Client: The target is a DUF503 domain-containing protein from an unclassified Fusibacter, and the binder is a nanobody, each numbered sequentially along its chain.

Target: MEEDLMTIAVMTVILYTPMCHDLKCKRRIVKSTKDKLSGHFNVSVAECDYHEDYHRALIGIAMIGSDARYLEAKIQTVINFLEKTVTVDFDIVEQTIEKW

Starting nanobody: EVQLVESGGGTVQPGGSLRLSCEVSGTNIRVLIAGWDRQAPGKQRELVATISSRGKTYYADSVKGRFAISRDKDKNTVYLEMNNLKPEDTAVYYCDVIVLYLLTRRLEVSWGQGTQVTVSS

The two are predicted to dock like this:
């Protein structure tokens, strides 16, 4: 039986910051979101696009595990966490789980 | 390719109403967030209203209670109902959207050429 040694989950989320009037405002919200995710989960988090747009940001989230079903559940836990803790509206753009 | 067709602008007296429309077309797309910006002569472009794919709305303080944004459930048309219009609402109004291409999962920011709204006193 060929077993994959690890599984990788990647999720992209677009945040909407329509209340912001400058990049400083948006970057504060992005930093807060990244810090909350990294502080609560073992994840890698980065702003991936729209760096010069003060009304939106694309956030990438990645995590590694040995079990795809565990990572599927973890993705849902991250989504629920975002719904409870992020003060701005957002959409999930993509989520994928890949075996390596 | 995404295309936006804006309509509904015009000239009205103070206290009047207008309804702006933005029809978004494209193959295998989903509009995630849509909105309206405006720019008056000599002023910076400002966000007026947004509506997300989940129906959550945002309004600038200057238009709250007077403007209503909505979108057609079947699709890809976004409306801005503008009531109790004031001279300070005079501007070019731009529809803007973020779309997701369903086959490639790519995002595109797109906006229209604008429609003039004039509130003459």
């Amino acid at each position: 039986m060929e077993e994959d040694l690890m599984t990788i989950a990647v999720m992209t989320v677009i945040l909407y910051t329509p209340m912001c009037h400058d990049l400083k405002c948006k970057r504060r919200i992005v930093k807060s979101t990244k810090d909350k995710l990294s502080g609560h989960f073992n994840v890698s988090v980065a702003e991936c696009d729209y760096h010069e747009d003060y009304h939106r940001a694309l956030i990438g989230i990645a995590m590694i595990g040995s079990d795809a079903r565990y990572l599927e559940a973890k993705i849902q836990t991250v989504i629920n966490f975002l719904e409870k803790t992020v003060t701005v509206d957002f959409d999930i753009v993509e989520q994928t789980i890949e075996k390596w | 390719e995404v295309q936006l067709v804006e309509s509904g602008g015009g000239t009205v007296q103070p206290g009047g109403s207008l309804r702006l429309s933005c029809e978004v077309s494209g193959t295998n797309i989903r509009v995630l967030i849509a909105g309206w910006d405006r720019q008056a002569p000599g002023k910076q472009r400002e966000l007026v209203a947004t509506i997300s794919s989940r129906g959550k709305t945002y309004y600038a303080d200057s238009v709250k209670g007077r403007f209503a944004i909505s979108r057609d459930k079947d699709k890809n048309t976004v409306y801005l109902e503008m009531n109790n219009l004031k001279p300070e609402d005079t501007a070019v109004y731009y529809c803007d959207v973020i779309v997701l291409y369903l086959l490639t999962r790519r995002l595109e920011v797109s906006w229209g050429q604008g429609t003039q709204v004039t509130v003459s006193s």

Consultant: The structures and the changes in binding described here are all predictions, not measurements.

Client: What does Leu107Tyr do in CDR3?

Consultant: It ranks lower than the starting design, which remains our template, the best design so far. The leucine rests against the target's Tyr50 and Val93. The tyrosine instead hydrogen-bonds to target Thr12, and the nanobody sits differently. The larger ring may not fit where the leucine does.

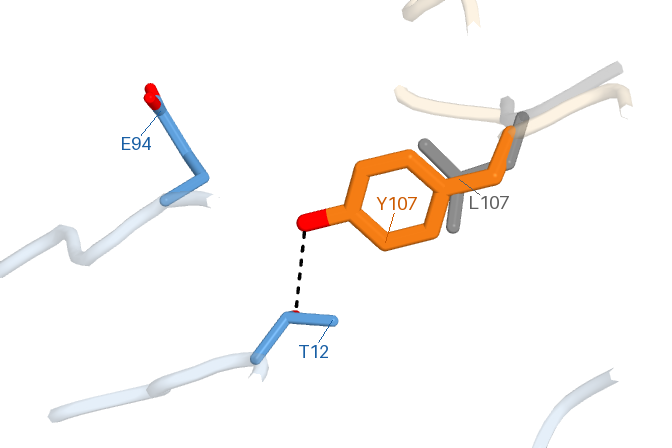
Leu107Tyr near target Thr12 and Glu94, with the old binder laid onto the new pose, the old side chain gray, the new one orange and target residues blue. Throughout, dashed lines are the polar contacts of just the one model drawn; the text counts only contacts that most of the models share.

Client: How about Ser52Leu/Lys56Arg/Ile98Asp, across CDR2 and CDR3?

Consultant: This mutant ranks far lower, with no reliable binding arrangement predicted. In the template, Ser52 hydrogen-bonds to target Asp89, Lys56 lies against that same aspartate, and Ile98 touches target Ile14 and Arg56. Leucine cannot keep the hydrogen bond, and aspartate puts a charge beside a hydrophobic residue. Either could cost something, but their effects cannot be separated here.

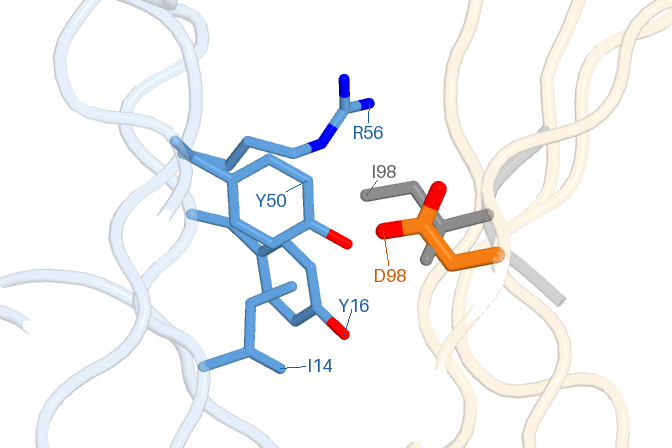
Ile98Asp with target Ile14, Tyr16, Tyr50 and Arg56.

Client: And Ser52Asn/Arg105His/Leu107Tyr?

Consultant: Again the ranking is far lower, and the model cannot place the nanobody with confidence. Besides altering the Asp89 partner and repeating the tyrosine at 107, this replaces Arg105, which hydrogen-bonds to the backbone of target Val93 and lies along Glu94. Histidine may lack the reach, though both loops are disturbed at once.

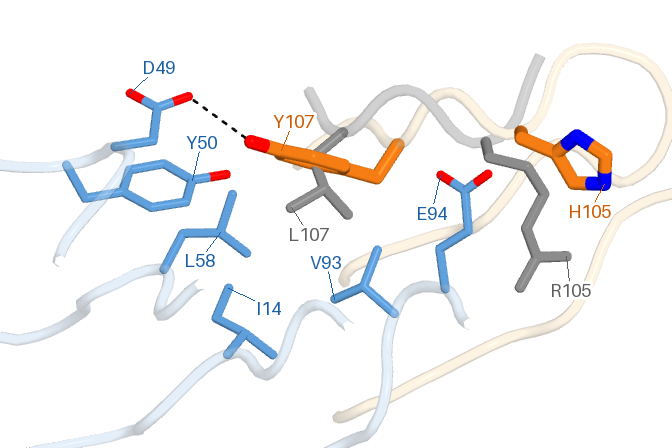
Leu107Tyr and Arg105His with target Ile14, Asp49, Tyr50, Leu58, Val93 and Glu94.

Client: What happens with Ser52Ala alone?

Consultant: It ranks lower. Alanine still touches target Asp89 but has no hydroxyl to bond with it. The likely cost is losing that hydrogen bond with too little side chain to offer anything in exchange.

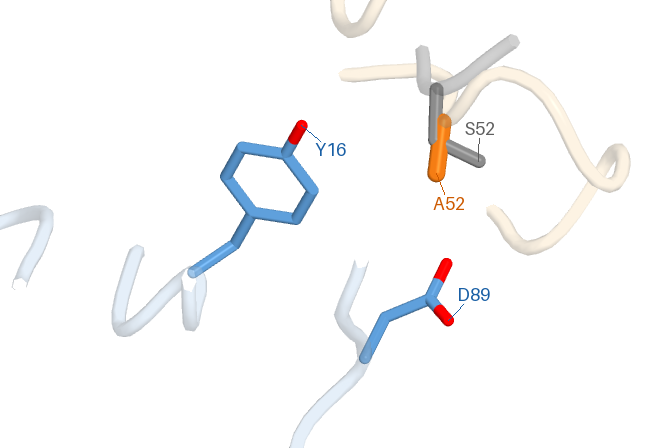
Ser52Ala with target Tyr16 and Asp89.

Client: What about Leu100Ala in CDR3?

Consultant: That also falls below the template. Leu100 only grazes target Val93, and alanine makes no lasting contact. Meanwhile the binder's Arg105 loses its hydrogen bond to the Val93 backbone, and its Arg30 gains bonds to the backbone of target Ile92 and Val93. The leucine may matter more for arranging the loop than for touching the target.

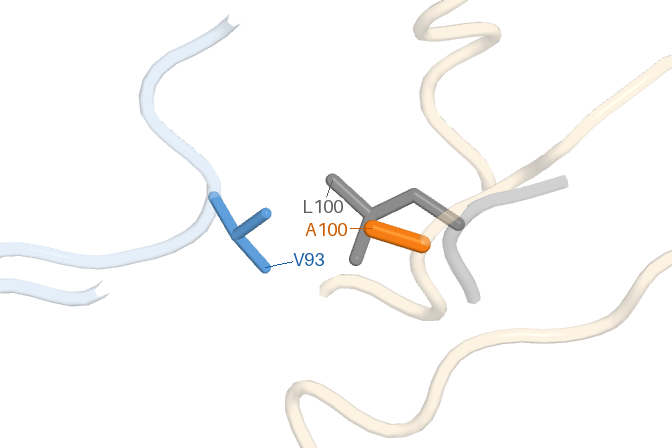
Leu100Ala with target Val93.

Client: How does Ile33Tyr/Lys56Arg/Arg105Asn fare?

Consultant: It ranks about level, so the template stays. In CDR1, Tyr33 meets target Tyr16 as the isoleucine does, and the binder's Ile98 now touches that ring too. Arginine at binder position 56 keeps the contact with target Asp89. Asn105 stays against target Glu94 but gives up the bond to Val93. Gains and losses may cancel, or each may be small.

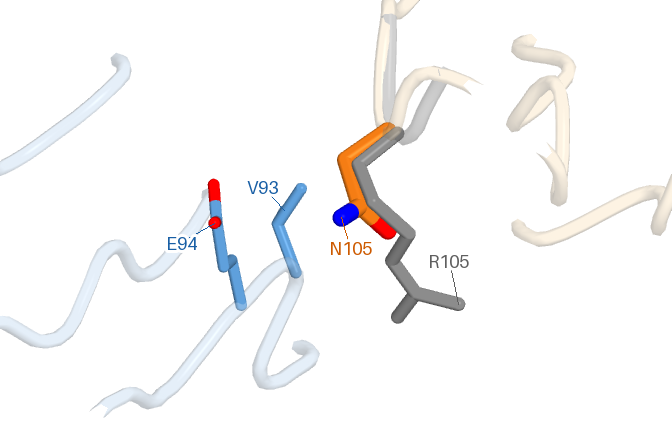
Arg105Asn with target Val93 and Glu94.

Client: What comes of Thr50Tyr/Ser52Tyr/Tyr58Trp, all in CDR2?

Consultant: A far lower rank, and no dependable model of the complex. In the template, Thr50 brushes target Pro18, Ser52 bonds to Asp89, and Tyr58 covers Pro18 and Met19. Enlarging three neighboring side chains together plausibly overcrowds this face.

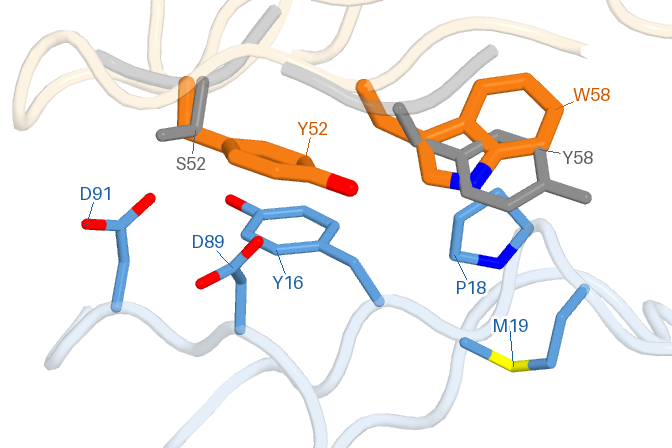
Ser52Tyr and Tyr58Trp with target Tyr16, Pro18, Met19, Asp89 and Asp91.

Client: And Arg54Gln/Leu100Ile/Leu107Arg?

Consultant: The mutant ranks lower, and it docks differently. In CDR2, Arg54 lies on target Phe90 and bonds to its backbone, whereas glutamine holds no contact. Ile100 and Arg107 only skim target Glu94, so position 107 has left Tyr50 and Val93. A charge may suit that hydrophobic spot poorly, but no mutation is isolated.

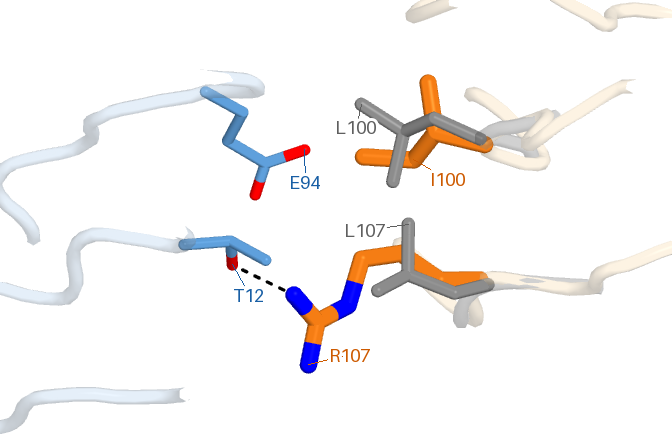
Leu107Arg and Leu100Ile near target Thr12 and Glu94, with the old binder laid onto the new pose.

Client: What does Ile33Tyr/Lys56Asn/Val109Ser give?

Consultant: It ranks higher and becomes the template. Tyr33 keeps the contact with target Tyr16, which the binder's Ile98 also reaches. Asn56 adds a hydrogen bond to target Asp89, where lysine only rests against it. In CDR3, Val109 scarcely reaches target Tyr50 and Arg56, but serine hydrogen-bonds to both, and the binder's Asp96 gains a salt bridge to that arginine. Short polar side chains seem well matched to these polar partners, although the credit belongs to the set.

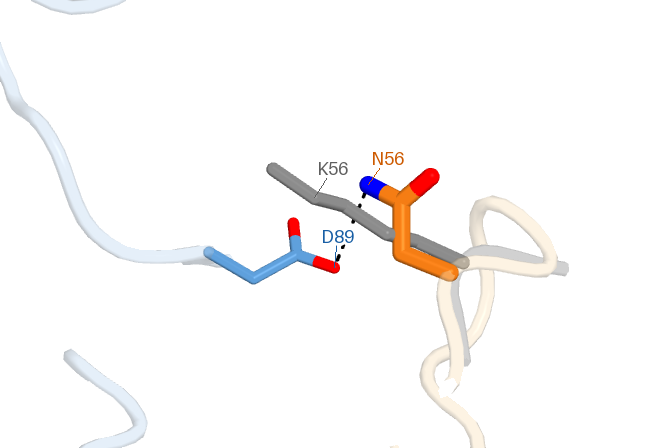
Lys56Asn with target Asp89.

Client: On that template, how does Ser52Trp/Tyr58Phe/Arg105Gly do?

Consultant: It drops far lower, with no trustworthy placement. Tryptophan replaces the small Asp89 partner with a bulky ring system, glycine removes the side chain that reaches target Val93 and Glu94, and phenylalanine takes the hydroxyl off the ring covering Pro18 and Met19. Crowding and lost contacts could both contribute.

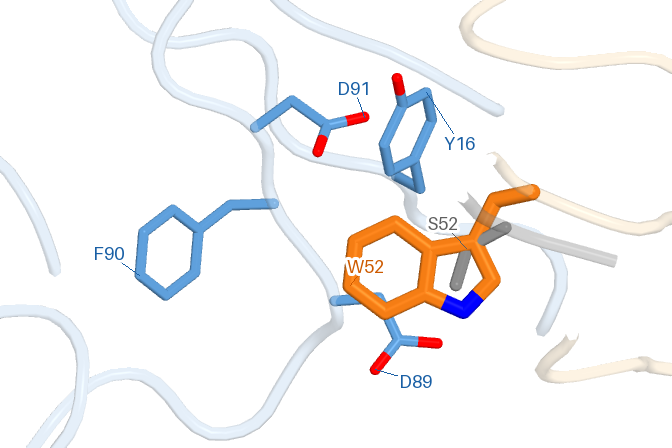
Ser52Trp with target Tyr16, Asp89, Phe90 and Asp91.

Client: What about Tyr33Phe/Tyr58Ile/Leu107Met?

Consultant: This ranks far lower too, and the predicted arrangement is uncertain. The template residues meet target Tyr16, the Pro18 and Met19 pair, and Val93, respectively. All three replacements are hydrophobic, so hydrophobicity alone appears insufficient. Losing the flat ring at 58 is one possible cause, but there are no reliable new contacts to settle it.

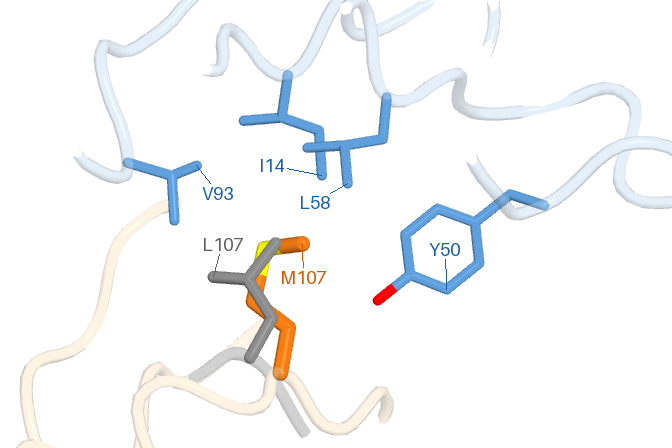
Leu107Met with target Ile14, Tyr50, Leu58 and Val93.

Client: And Thr50Val/Ser52Leu/Glu108Gln?

Consultant: This one ranks higher and takes over as the template. Leu52 gives up the hydrogen bond to target Asp89 but lies against both Asp89 and Tyr16, while the binder's Ile98 loses its Tyr16 contact. Val50 brushes target Pro18 much as threonine does, and position 108 in CDR3 has no steady contact before or after. Leucine may repay the lost bond by reaching the aromatic ring, which alanine does not do, though it is not isolated here. Its presence also suggests that Ser52Leu alone does not explain the earlier drop with Lys56Arg/Ile98Asp.

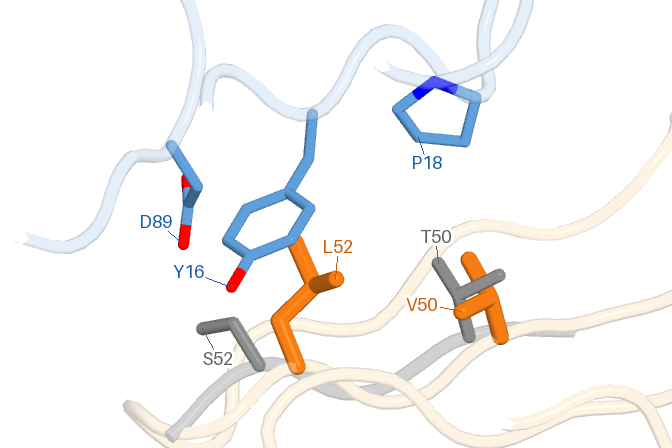
Ser52Leu and Thr50Val with target Tyr16, Pro18 and Asp89.

Client: What does Ile98Thr do by itself?

Consultant: It ranks higher, and we carry it forward. Isoleucine leans on target Ile14 and Arg56, whereas threonine hydrogen-bonds to the arginine. The binder's Tyr33 also gains contact with target His55. Threonine keeps a branched shape while offering a hydroxyl, which probably suits a spot between a hydrophobic residue and a charged one. Aspartate at 98 appears only in a mutant that ranks far lower, so this does not imply that any polar residue will serve.

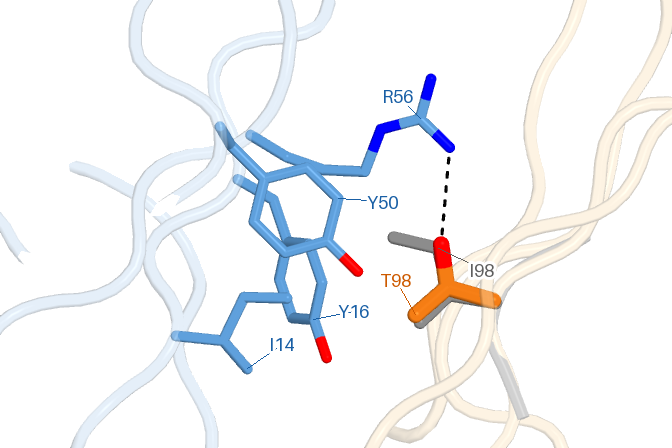
Ile98Thr with target Ile14, Tyr16, Tyr50 and Arg56.

Client: How about Ser53Asn in CDR2?

Consultant: The ranking is essentially unchanged, and the template keeps serine. Both residues hydrogen-bond to target Asp91. Asparagine also presses against it, with no evident benefit.

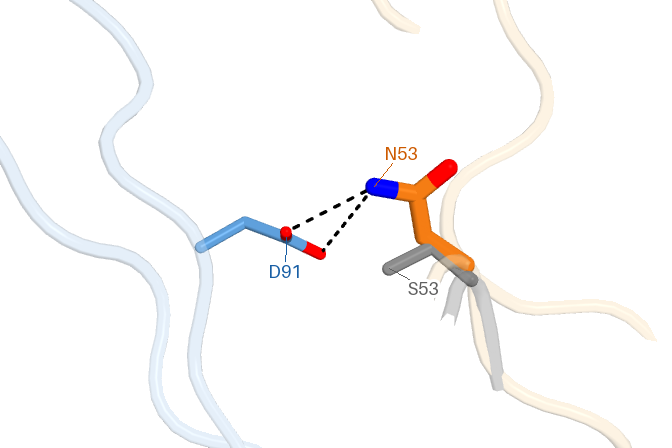
Ser53Asn with target Asp91.

Client: And Arg54Asn?

Consultant: It ties with the template, near enough, so arginine stays. Here Arg54 forms a salt bridge with target Glu83 and a hydrogen bond to the Phe90 backbone. Asparagine trades these for a bond to target Asp89. The binder's Tyr58 also bonds to Asp89 but lets go of Met19. The new bonds may offset the losses.

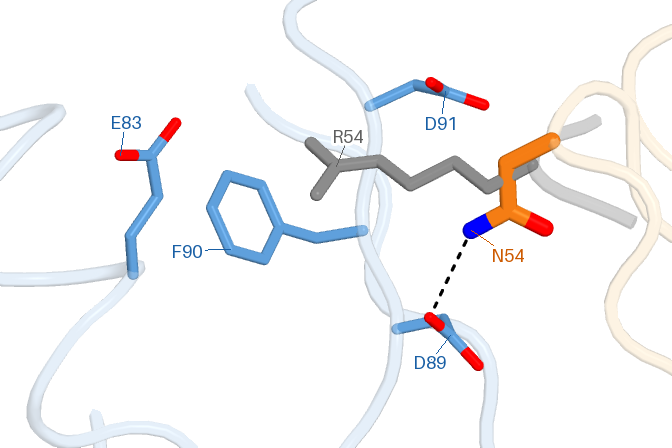
Arg54Asn with target Glu83, Asp89, Phe90 and Asp91.

Client: What happens with Ser53Phe?

Consultant: It ranks about the same, and the template is retained. Phenylalanine loses the bond to target Asp91 and finds no steady partner. Tyr33 also leaves target His55, Val50 leaves Pro18, and Arg54 loses its salt bridge to Glu83. The contacts do not explain why the rank holds.

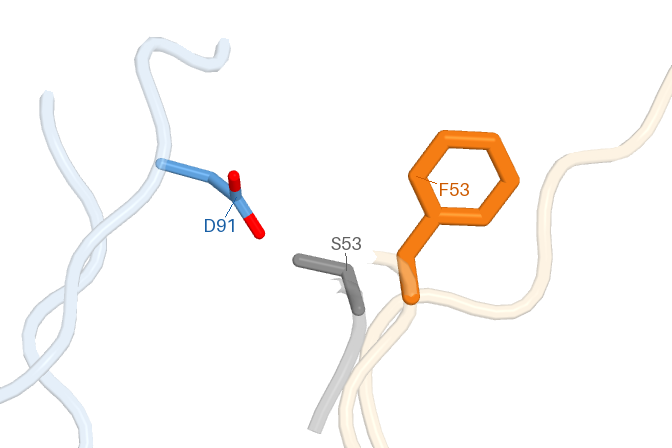
Ser53Phe with target Asp91.

Client: Which design is best overall?

Consultant: The one carrying Ile33Tyr/Thr50Val/Ser52Leu/Lys56Asn/Ile98Thr/Glu108Gln/Val109Ser. It ranks far higher than the starting nanobody, and its interface is predicted with confidence.

Its sequence is: EVQLVESGGGTVQPGGSLRLSCEVSGTNIRVLYAGWDRQAPGKQRELVAVILSRGNTYYADSVKGRFAISRDKDKNTVYLEMNNLKPEDTAVYYCDVTVLYLLTRRLQSSWGQGTQVTVSS

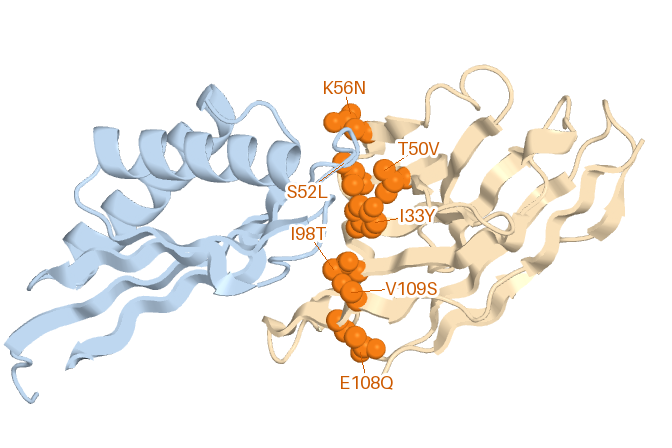
The whole final complex, with the target pale blue, the binder pale orange and the side chains that differ from the start as orange spheres.

Client: So what does this target want from a binder?

Consultant: The predictions favor close packing over the target's Tyr16, Pro18, Met19 and His55. The binder supplies this with aromatic rings at Tyr33 and Tyr58, and aliphatic side chains at Val50, Leu52 and framework Leu47. At the other end, Leu107 fits against target Leu58 and Val93, while Arg105 reaches the Val93 backbone and Glu94.

They also favor short polar side chains facing the target's polar groups: Asn56 for Asp89, Ser109 for Tyr50, and Asp96 and Thr98 for Arg56. Threonine at 98 has the clearest support, since it improves the rank alone. Positions 53 and 54 are more forgiving, despite their bonds to the target.

The predictions argue against tyrosine at 107 and against trimming 52 or 100 to alanine. More tentatively, because the evidence comes from combined mutations, they disfavor large aromatics at 52, a charge at 98 or 107, and replacing Tyr58.